Q: The target is a lipoyl-binding domain-containing protein from an unclassified Spirochaetota bacterium.

Target sequence: MRLYGESHSWVKMDGKTAVIGISKYYAGMMGKIRYVEYPDVGGKAECGAKLCTIIAQIVPQAKILAPVSGKIVEVNRRLVTFPEILNEDPLGEGWLVKVVPPDYLPHRLRDELAVLMDENAYFAWLAHRDKPSAKGD

Starting minibinder: MSILEKIFFKHPEFKAFAEKEGKVDLYQMIVNNLQKMGYTEKEIIPIVERVIRLDVEDAEEAANN

The two are predicted to dock like this:
């Protein structure tokens, strides 16, 4: 099950590993993706901080925020050569980064996931956000 | 010469586009990120050339429509 943040990132747990990508909505909104600026493998992801930057046709630089904290263990190097995979399959082959949350802080992971939206909540949130009169800040 | 300078020397139209659109720093950031990931100059050049070329082509198509 994928959980979504307000920065349009998603996380799906695969055993101990958090697989992270961007929503189908966001991949479509950015236009053709040119490049993904990746973080260092072996570095740390911090929930709510920048994880990577996507360079795209319509959105020149989009900051993707980490939905969970942990050690960065893999980045999707296929997107270096084939960035169109991110447009075509953002929920599958177009994953961005894999992170392993610390085993000794299970409450932290639980709390970080608890503020995210499931797919239905994310689509409902998108629909309300797009109302013309609502610019909250 | 730097990697991006070599690309611009080979493709003067890419340099003109990048300067006009304010994208020189963006393309330099891409080169830097690829170097950190362990890519060689021979690997980086065609990747960055493709990124710039697609941006140029899209800008030309937008101007013609």
């Amino acid at each position: 099950m994928r959980l979504y943040g307000e920065s349009h990132s998603w996380v799906k747990m695969d055993g101990k590993t958090a697989v992270i990508g961007i929503s189908k909505y966001y991949a479509g909104m950015m236009g053709k993706i040119r490049y993904v600026e990746y973080p260092d493998v072996g570095g740390k992801a911090e929930c709510g901080a920048k994880l990577c930057t996507i360079i795209a046709q319509i959105v020149p630089q989009a900051k993707i925020l980490a939905p969970v904290s942990g050690k960065i263990v893999e980045v999707n190097r296929r997107l270096v050569t084939f960035p169109e995979i991110l447009n075509e399959d953002p929920l599958g082959e177009g994953w961005l980064v894999k992170v392993v949350p610390p085993d000794y802080l299970p409450h932290r992971l639980r709390d970080e996931l608890a503020v995210l939206m499931d797919e239905n909540a994310y689509f409902a949130w998108l629909a309300h956000r797009d109302k013309p009169s609502a610019k909250g800040d | 010469m730097s990697i991006l300078e070599k690309i611009f020397f080979k493709h003067p139209e890419f340099k003109a586009f990048a300067e006009k659109e304010g994208k020189v720093d963006l393309y330099q950031m891409i080169v830097n990120n690829l170097q950190k990931m362990g890519y060689t100059e021979k690997e980086i050049i065609p990747i960055v050339e493709r990124v710039i070329r697609l941006d140029v082509e899209d800008a030309e198509e937008a101007a013609n429509n």

Every structure and binding effect here is computed rather than measured.

What does changing L to A at position 34, in the binder's third helix, do?

A: It is predicted to be harmless. The leucine rests against target Y35, while the alanine hydrogen-bonds to that residue through its backbone. Binder I47 gains contact with target Y35 and T81, and binder Y39 with target R77, perhaps compensating for the smaller side chain. The starting design remains the running best.

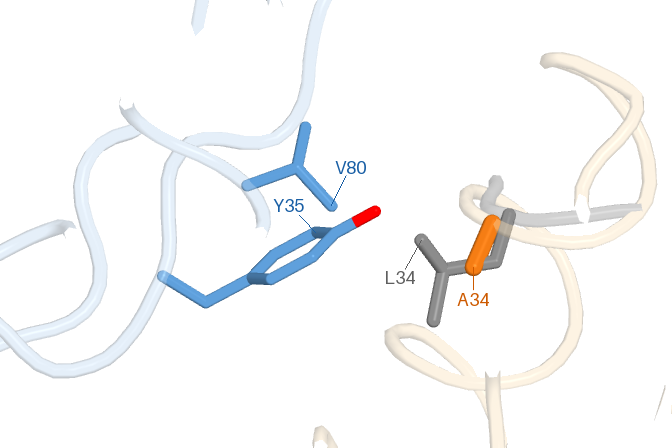
L to A at position 34 near target Y35 and V80, with the old side chain gray, the new one orange and target residues blue. The close-ups each come from a single predicted structure, whose polar contacts are dashed; a bond that most other predictions lack is treated as absent in the text.

Q: What about M to H at position 29 and M to Y at 37, in the same helix?

A: Predicted binding is much weaker. The histidine hydrogen-bonds to target E37 but loses the methionine's contact with target I55. The tyrosine stays against target Y38 and bonds to its backbone, but gives up target R77, and binder N33 loses its own bond to that backbone. Rigid rings may fit less well than flexible methionines, though neither change is tested alone.

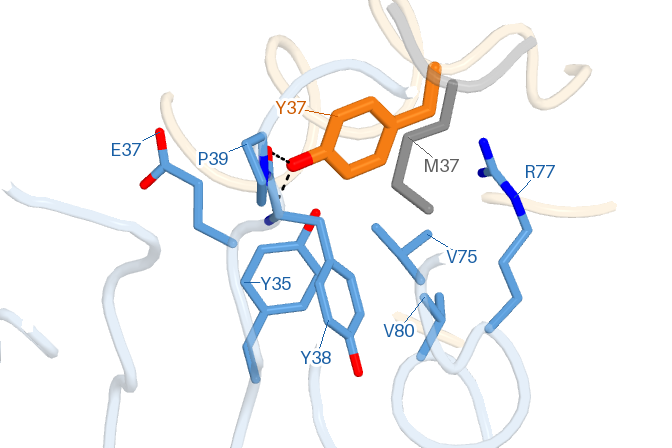
M to Y at position 37, with target residues including Y38, R77 and V80.

Q: And L to I at position 34, with D to P at 55 and D to E at 58 in the fourth helix?

A: This is expected to be a weaker binder. The isoleucine keeps target Y35 and adds V80. The glutamate preserves the salt bridge to target R34 but not the hydrogen bond to Q57, and the proline cannot keep position 55's salt bridge to R34. Binder K23 also comes near that like-charged arginine, while binder L26 and M29 leave target I55. Proline may distort the helix, but the blame cannot be assigned.

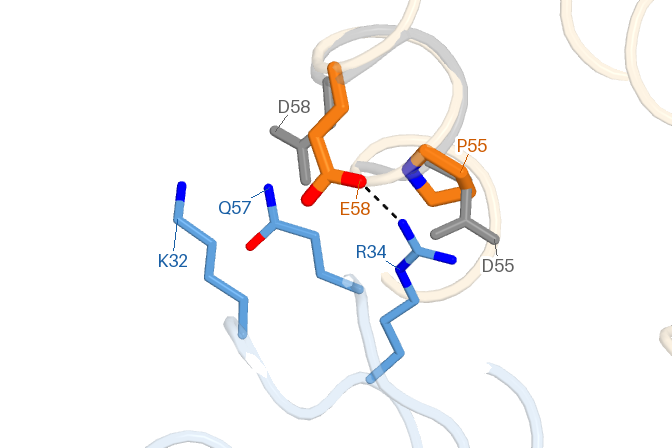
D to E at position 58 and D to P at 55, near target K32, R34 and Q57.

Q: How about L to F at position 26, K to L at 36 and R to Y at 50?

A: Predicted affinity is far lower, and the model cannot place the binder reliably. In the running best, L26 touches target I55 and Q61, while K36 and R50 form salt bridges with target D40 and E84. Removing both positive charges plausibly costs the binder its hold on these acidic residues.

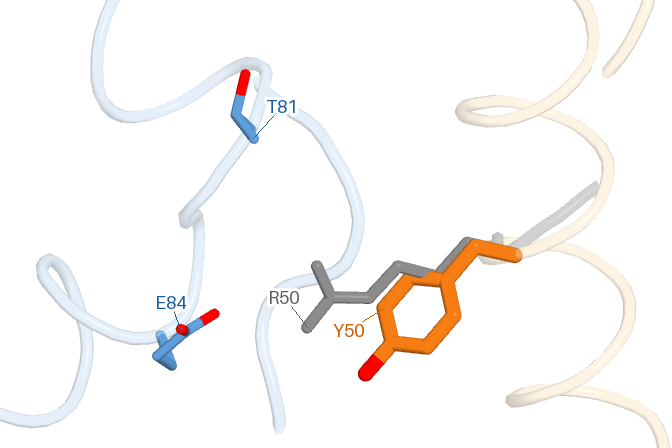
R to Y at position 50, laid onto the earlier design's pose, near target T81 and E84.

Q: What happens with I to V at position 47, in the fourth helix?

A: The design is predicted to bind more tightly. The isoleucine only grazes target V80, whereas the shorter valine sits against it. Binder L34 now reaches V80 too, and binder R50 trades its salt bridge with target E84 for a hydrogen bond to the V80 backbone. Trimming a carbon may let these nonpolar surfaces settle together. This becomes the running best.

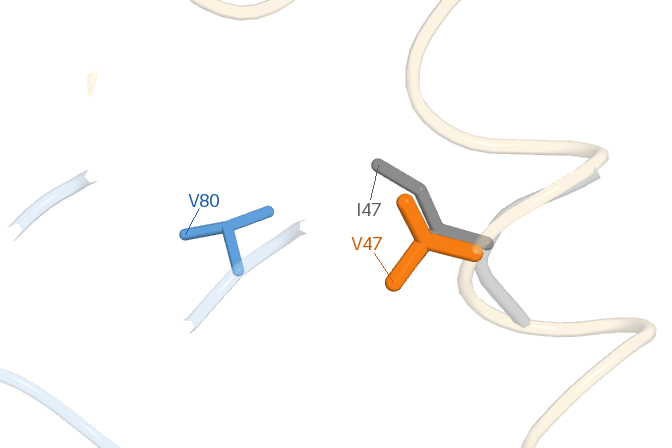
I to V at position 47, beside target V80.

Q: From there, what about R to T at position 50, L to D at 54 and D to Q at 58?

A: Predicted binding is much weaker, with no dependable binding arrangement. Binder R50 reaches target V80 and P83, a distance threonine is unlikely to span. Binder L54 and D58 both engage target R34, and glutamine lacks the charge for D58's salt bridge. Any of these changes could be responsible.

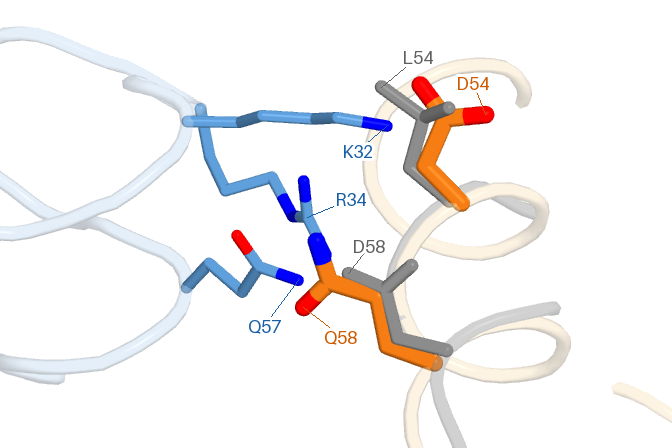
D to Q at position 58 and L to D at 54, laid onto the earlier design's pose, near target K32, R34 and Q57.

Q: And V to A at position 47 with L to E at 54?

A: The pair is predicted to be very harmful. The glutamate keeps the leucine's contacts with target R34 and adds a salt bridge. However, the alanine loses target V80, and binder I30 loses target I55. Alanine may be too short here, and an extra charge pair does not ensure a better design.

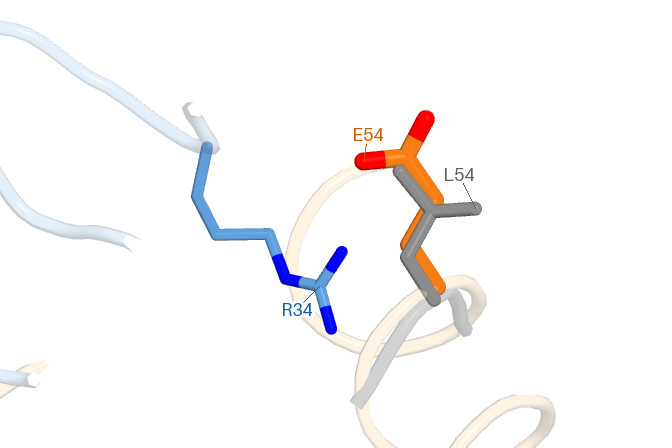
L to E at position 54, beside target R34.

Q: What about V back to I at position 47, with L to K at 54?

A: Predicted affinity falls far below the running best, and the binder's placement is uncertain. This undoes the valine's fit against target V80 and puts a positive charge where leucine lies against target R34. Since the starting design docks with isoleucine, repulsion between lysine and arginine is the likelier reason for the added trouble.

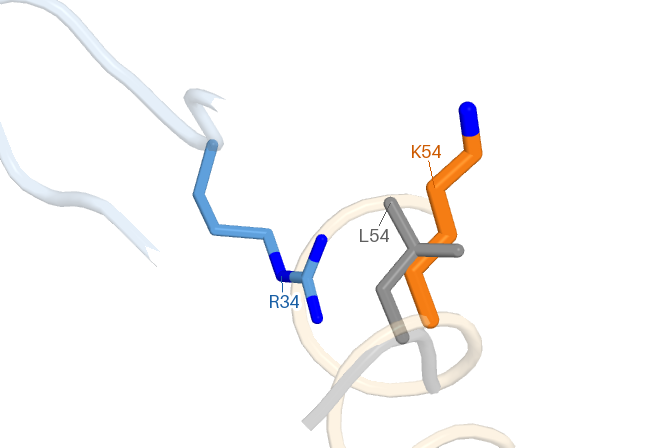
L to K at position 54, beside target R34.

Q: How does M to R at position 29 fare, with L to D at 34 and L to K at 54?

A: It is expected to be a much weaker binder. The arginine gains a salt bridge to target E37 and a hydrogen bond to Q61, and the lysine retains the contacts with target R34. The aspartate hydrogen-bonds to target Y35, but binder positions 34, 47 and 50 all lose target V80, although binder M37 gains it. A charge in this nonpolar patch, or lysine beside arginine, could outweigh the new bonds.

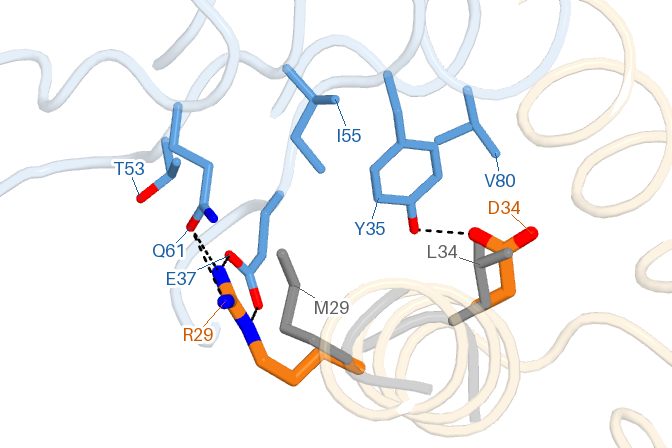
M to R at position 29 and L to D at 34, with target residues including Y35, E37, Q61 and V80.

Q: What of N to V at position 33, in the third helix, with L to D at 54?

A: Predicted binding is far weaker, and no trustworthy complex emerges. Binder N33 hydrogen-bonds to target Y35 and the backbone of Y38, which valine's side chain cannot do. The aspartate also replaces the leucine against target R34, so the two effects cannot be separated.

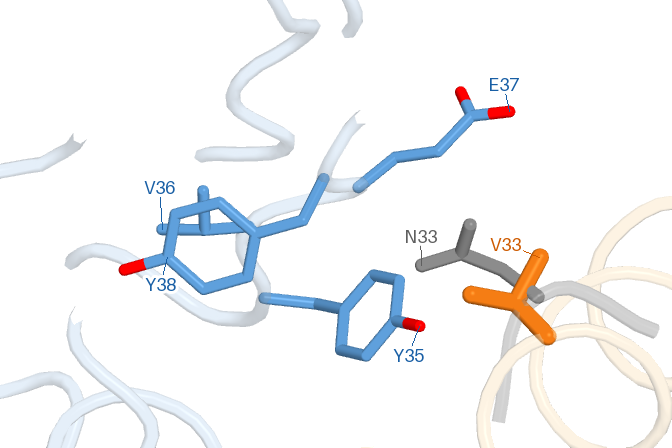
N to V at position 33, near target Y35, V36, E37 and Y38.

Q: And N to H at position 33, L to N at 54 and D to H at 55?

A: Predicted affinity is higher. H33 keeps the asparagine's hydrogen bonds and also rests against target Y38. N54 still touches target R34, though without the backbone hydrogen bond, and H55 gives up the salt bridge and only brushes the target. Binder V47 and V51 gain target Y35, while binder L26 loses its contacts. Closer packing around Y35 may explain the gain, but no single change earns the credit. All are carried into the new running best.

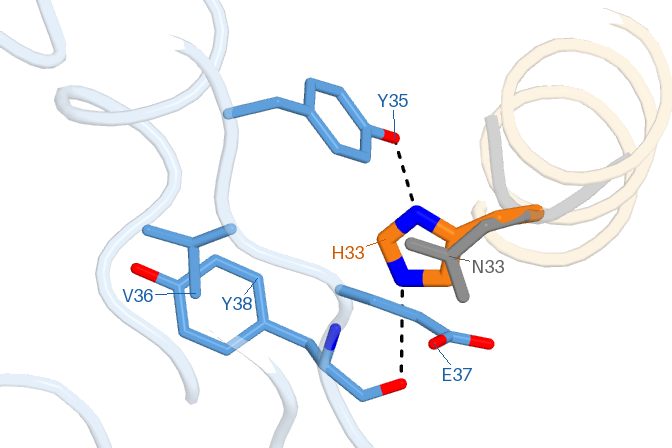
N to H at position 33, near target Y35, V36, E37 and Y38.

Q: What does R to M at position 50 do alone?

A: It is predicted to be very harmful, leaving no reliable docking. In the running best, the arginine hydrogen-bonds to the backbone of target R34, V80 and T81 and touches P83. Methionine is long but cannot donate those bonds, suggesting that the arginine's polar tip anchors the helix.

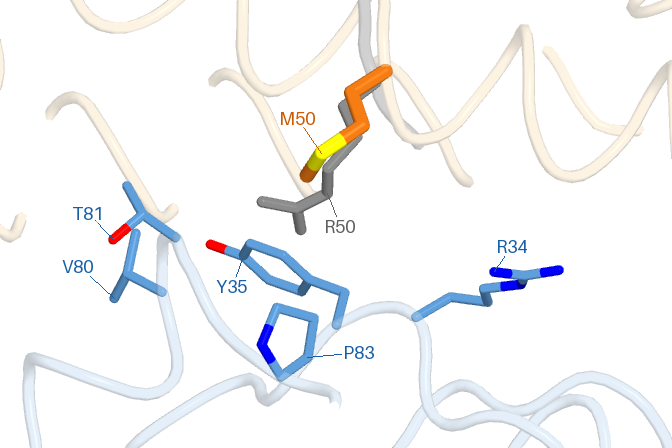
R to M at position 50, near target R34, Y35, V80, T81 and P83.

Q: And its neighbor, V to A at position 51?

A: The design is predicted to bind far more weakly, without a convincing placement. The valine lies against the ring of target Y35, and alanine probably leaves a gap in that nonpolar contact.

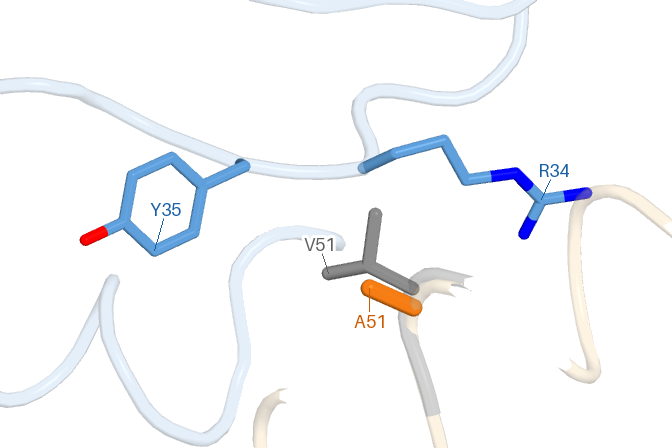
V to A at position 51, near target R34 and Y35.

Q: What about D to I at position 58?

A: Predicted affinity is much lower, and the complex is again uncertain. The aspartate forms a salt bridge with target R34 and a hydrogen bond with Q57. Isoleucine's side chain offers neither, and with binder D55 already replaced, R34 is probably left without an acidic partner.

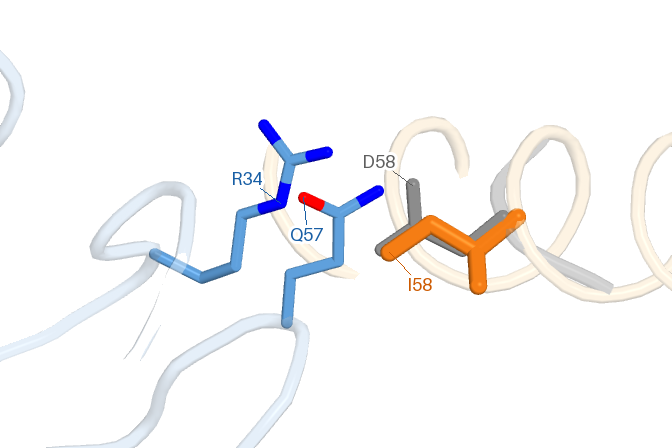
D to I at position 58, laid onto the earlier design's pose, near target R34 and Q57.

Q: How does V to I at position 47 fare by itself in this background?

A: Predicted binding is about the same. The isoleucine keeps target V80 but loses Y35, and binder L34 loses V80. Valine's earlier advantage thus seems to depend on the surrounding residues. The running best keeps valine.

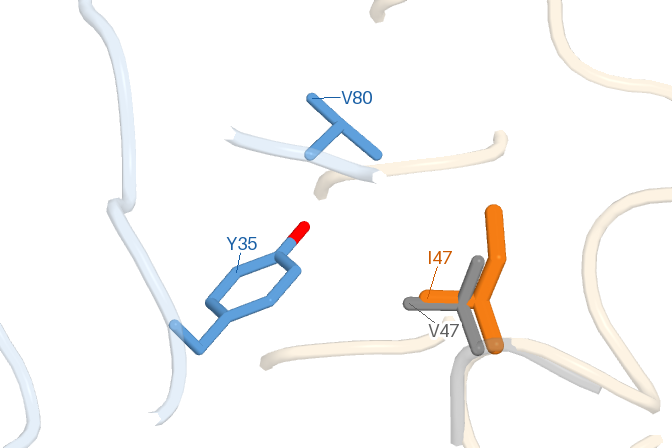
V to I at position 47, near target Y35 and V80.

Q: What about M to R at position 29 with V to I at 56, in the fourth helix?

A: This is expected to be a stronger binder, and it becomes the running best. The methionine simply touches target E37, whereas the arginine adds a salt bridge to it and a hydrogen bond to target Q61. Binder L34 loses target V80, and position 56 has no lasting target contact either way. The arginine is the likelier contributor, though it is not tested alone. Its earlier poor showing probably reflects the accompanying changes.

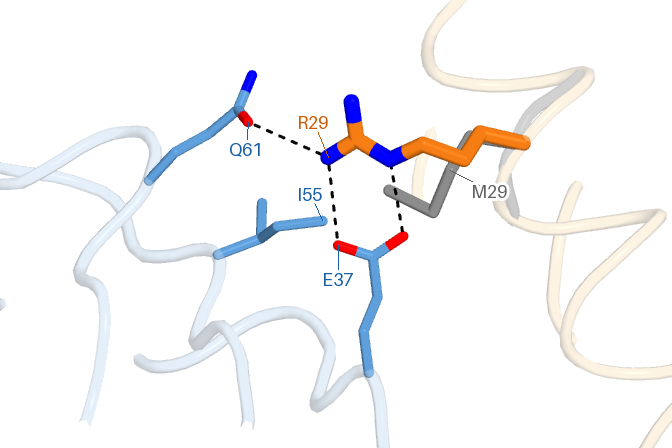
M to R at position 29, near target E37, I55 and Q61.

Q: And D to E at position 25, E to K at 57 and N to Q at 65?

A: Together they are predicted to be harmless. These positions, in the third helix, fourth helix and tail, make no sustained target contact before or after, which may explain why even a charge reversal is tolerated. The running best stands.

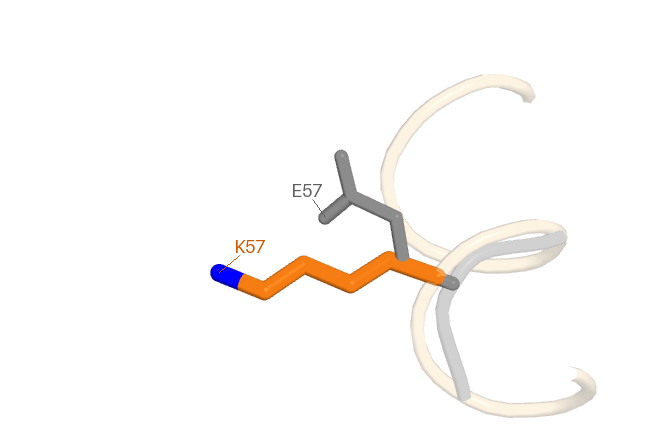
E to K at position 57, with no target residue close enough to be drawn.

Q: What happens with N to D at position 32 and H back to N at 33?

A: Predicted affinity is essentially unchanged, so neither change is kept. Position 32 stays out of steady contact. N33 makes the same hydrogen bonds as the histidine, with less contact to target Y38. Binder K36 loses target D40 and binder Y39 loses target R77, while binder L34 regains target V80. The hydrogen bonds seem to matter more than the ring.

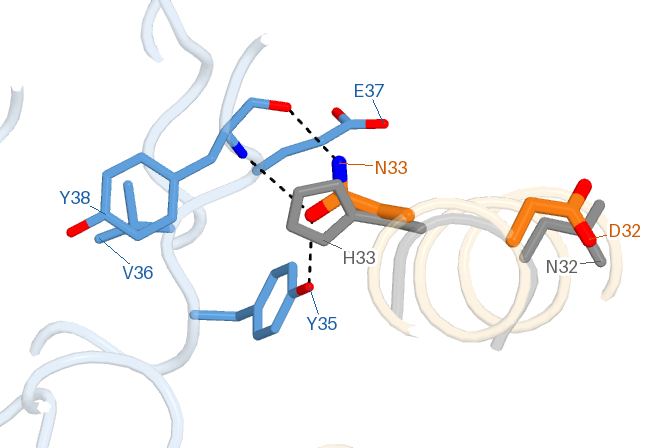
H to N at position 33 and N to D at 32, near target Y35, V36, E37 and Y38.

Q: Which design is best overall?

A: The one carrying R29, H33, V47, N54, H55 and I56. Its predicted binding is far stronger than the starting design's, and its interface is modelled with confidence.

Final sequence: MSILEKIFFKHPEFKAFAEKEGKVDLYQRIVNHLQKMGYTEKEIIPVVERVIRNHIEDAEEAANN

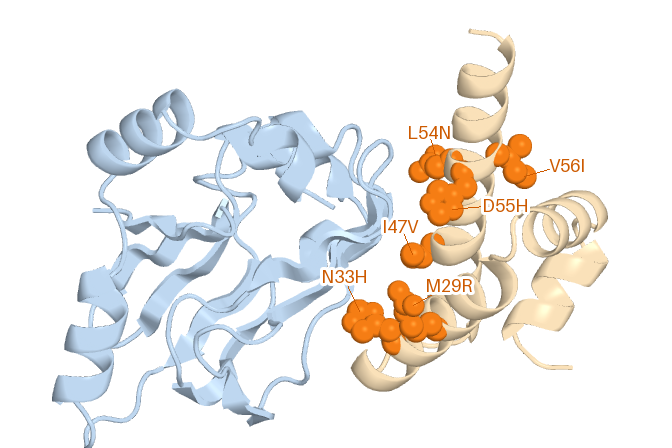
The whole final complex, with the target pale blue, the binder pale orange and side chains that differ from the start as orange spheres.

Q: What does this target want from a binder?

A: The predictions favor nonpolar side chains around target Y35 and V80, ringed by well-matched polar ones. The clearest evidence is for binder R50 bonding to the target's backbone, V51 against target Y35, and D58 pairing with target R34 and Q57. Position 47 suits valine, or isoleucine in some settings, and position 33 suits a hydrogen-bonding histidine or asparagine. Less directly, the predictions favor arginine at 29 facing target E37 and Q61, methionine at 37 against target Y38, R77 and V80, and an uncharged residue at 54.

They disfavor removing the polar groups at 50 or 58, or shrinking 51 to alanine. Charges at 34 or 54, valine at 33, alanine at 47 and proline at 55 also look risky, although each appears only alongside other changes.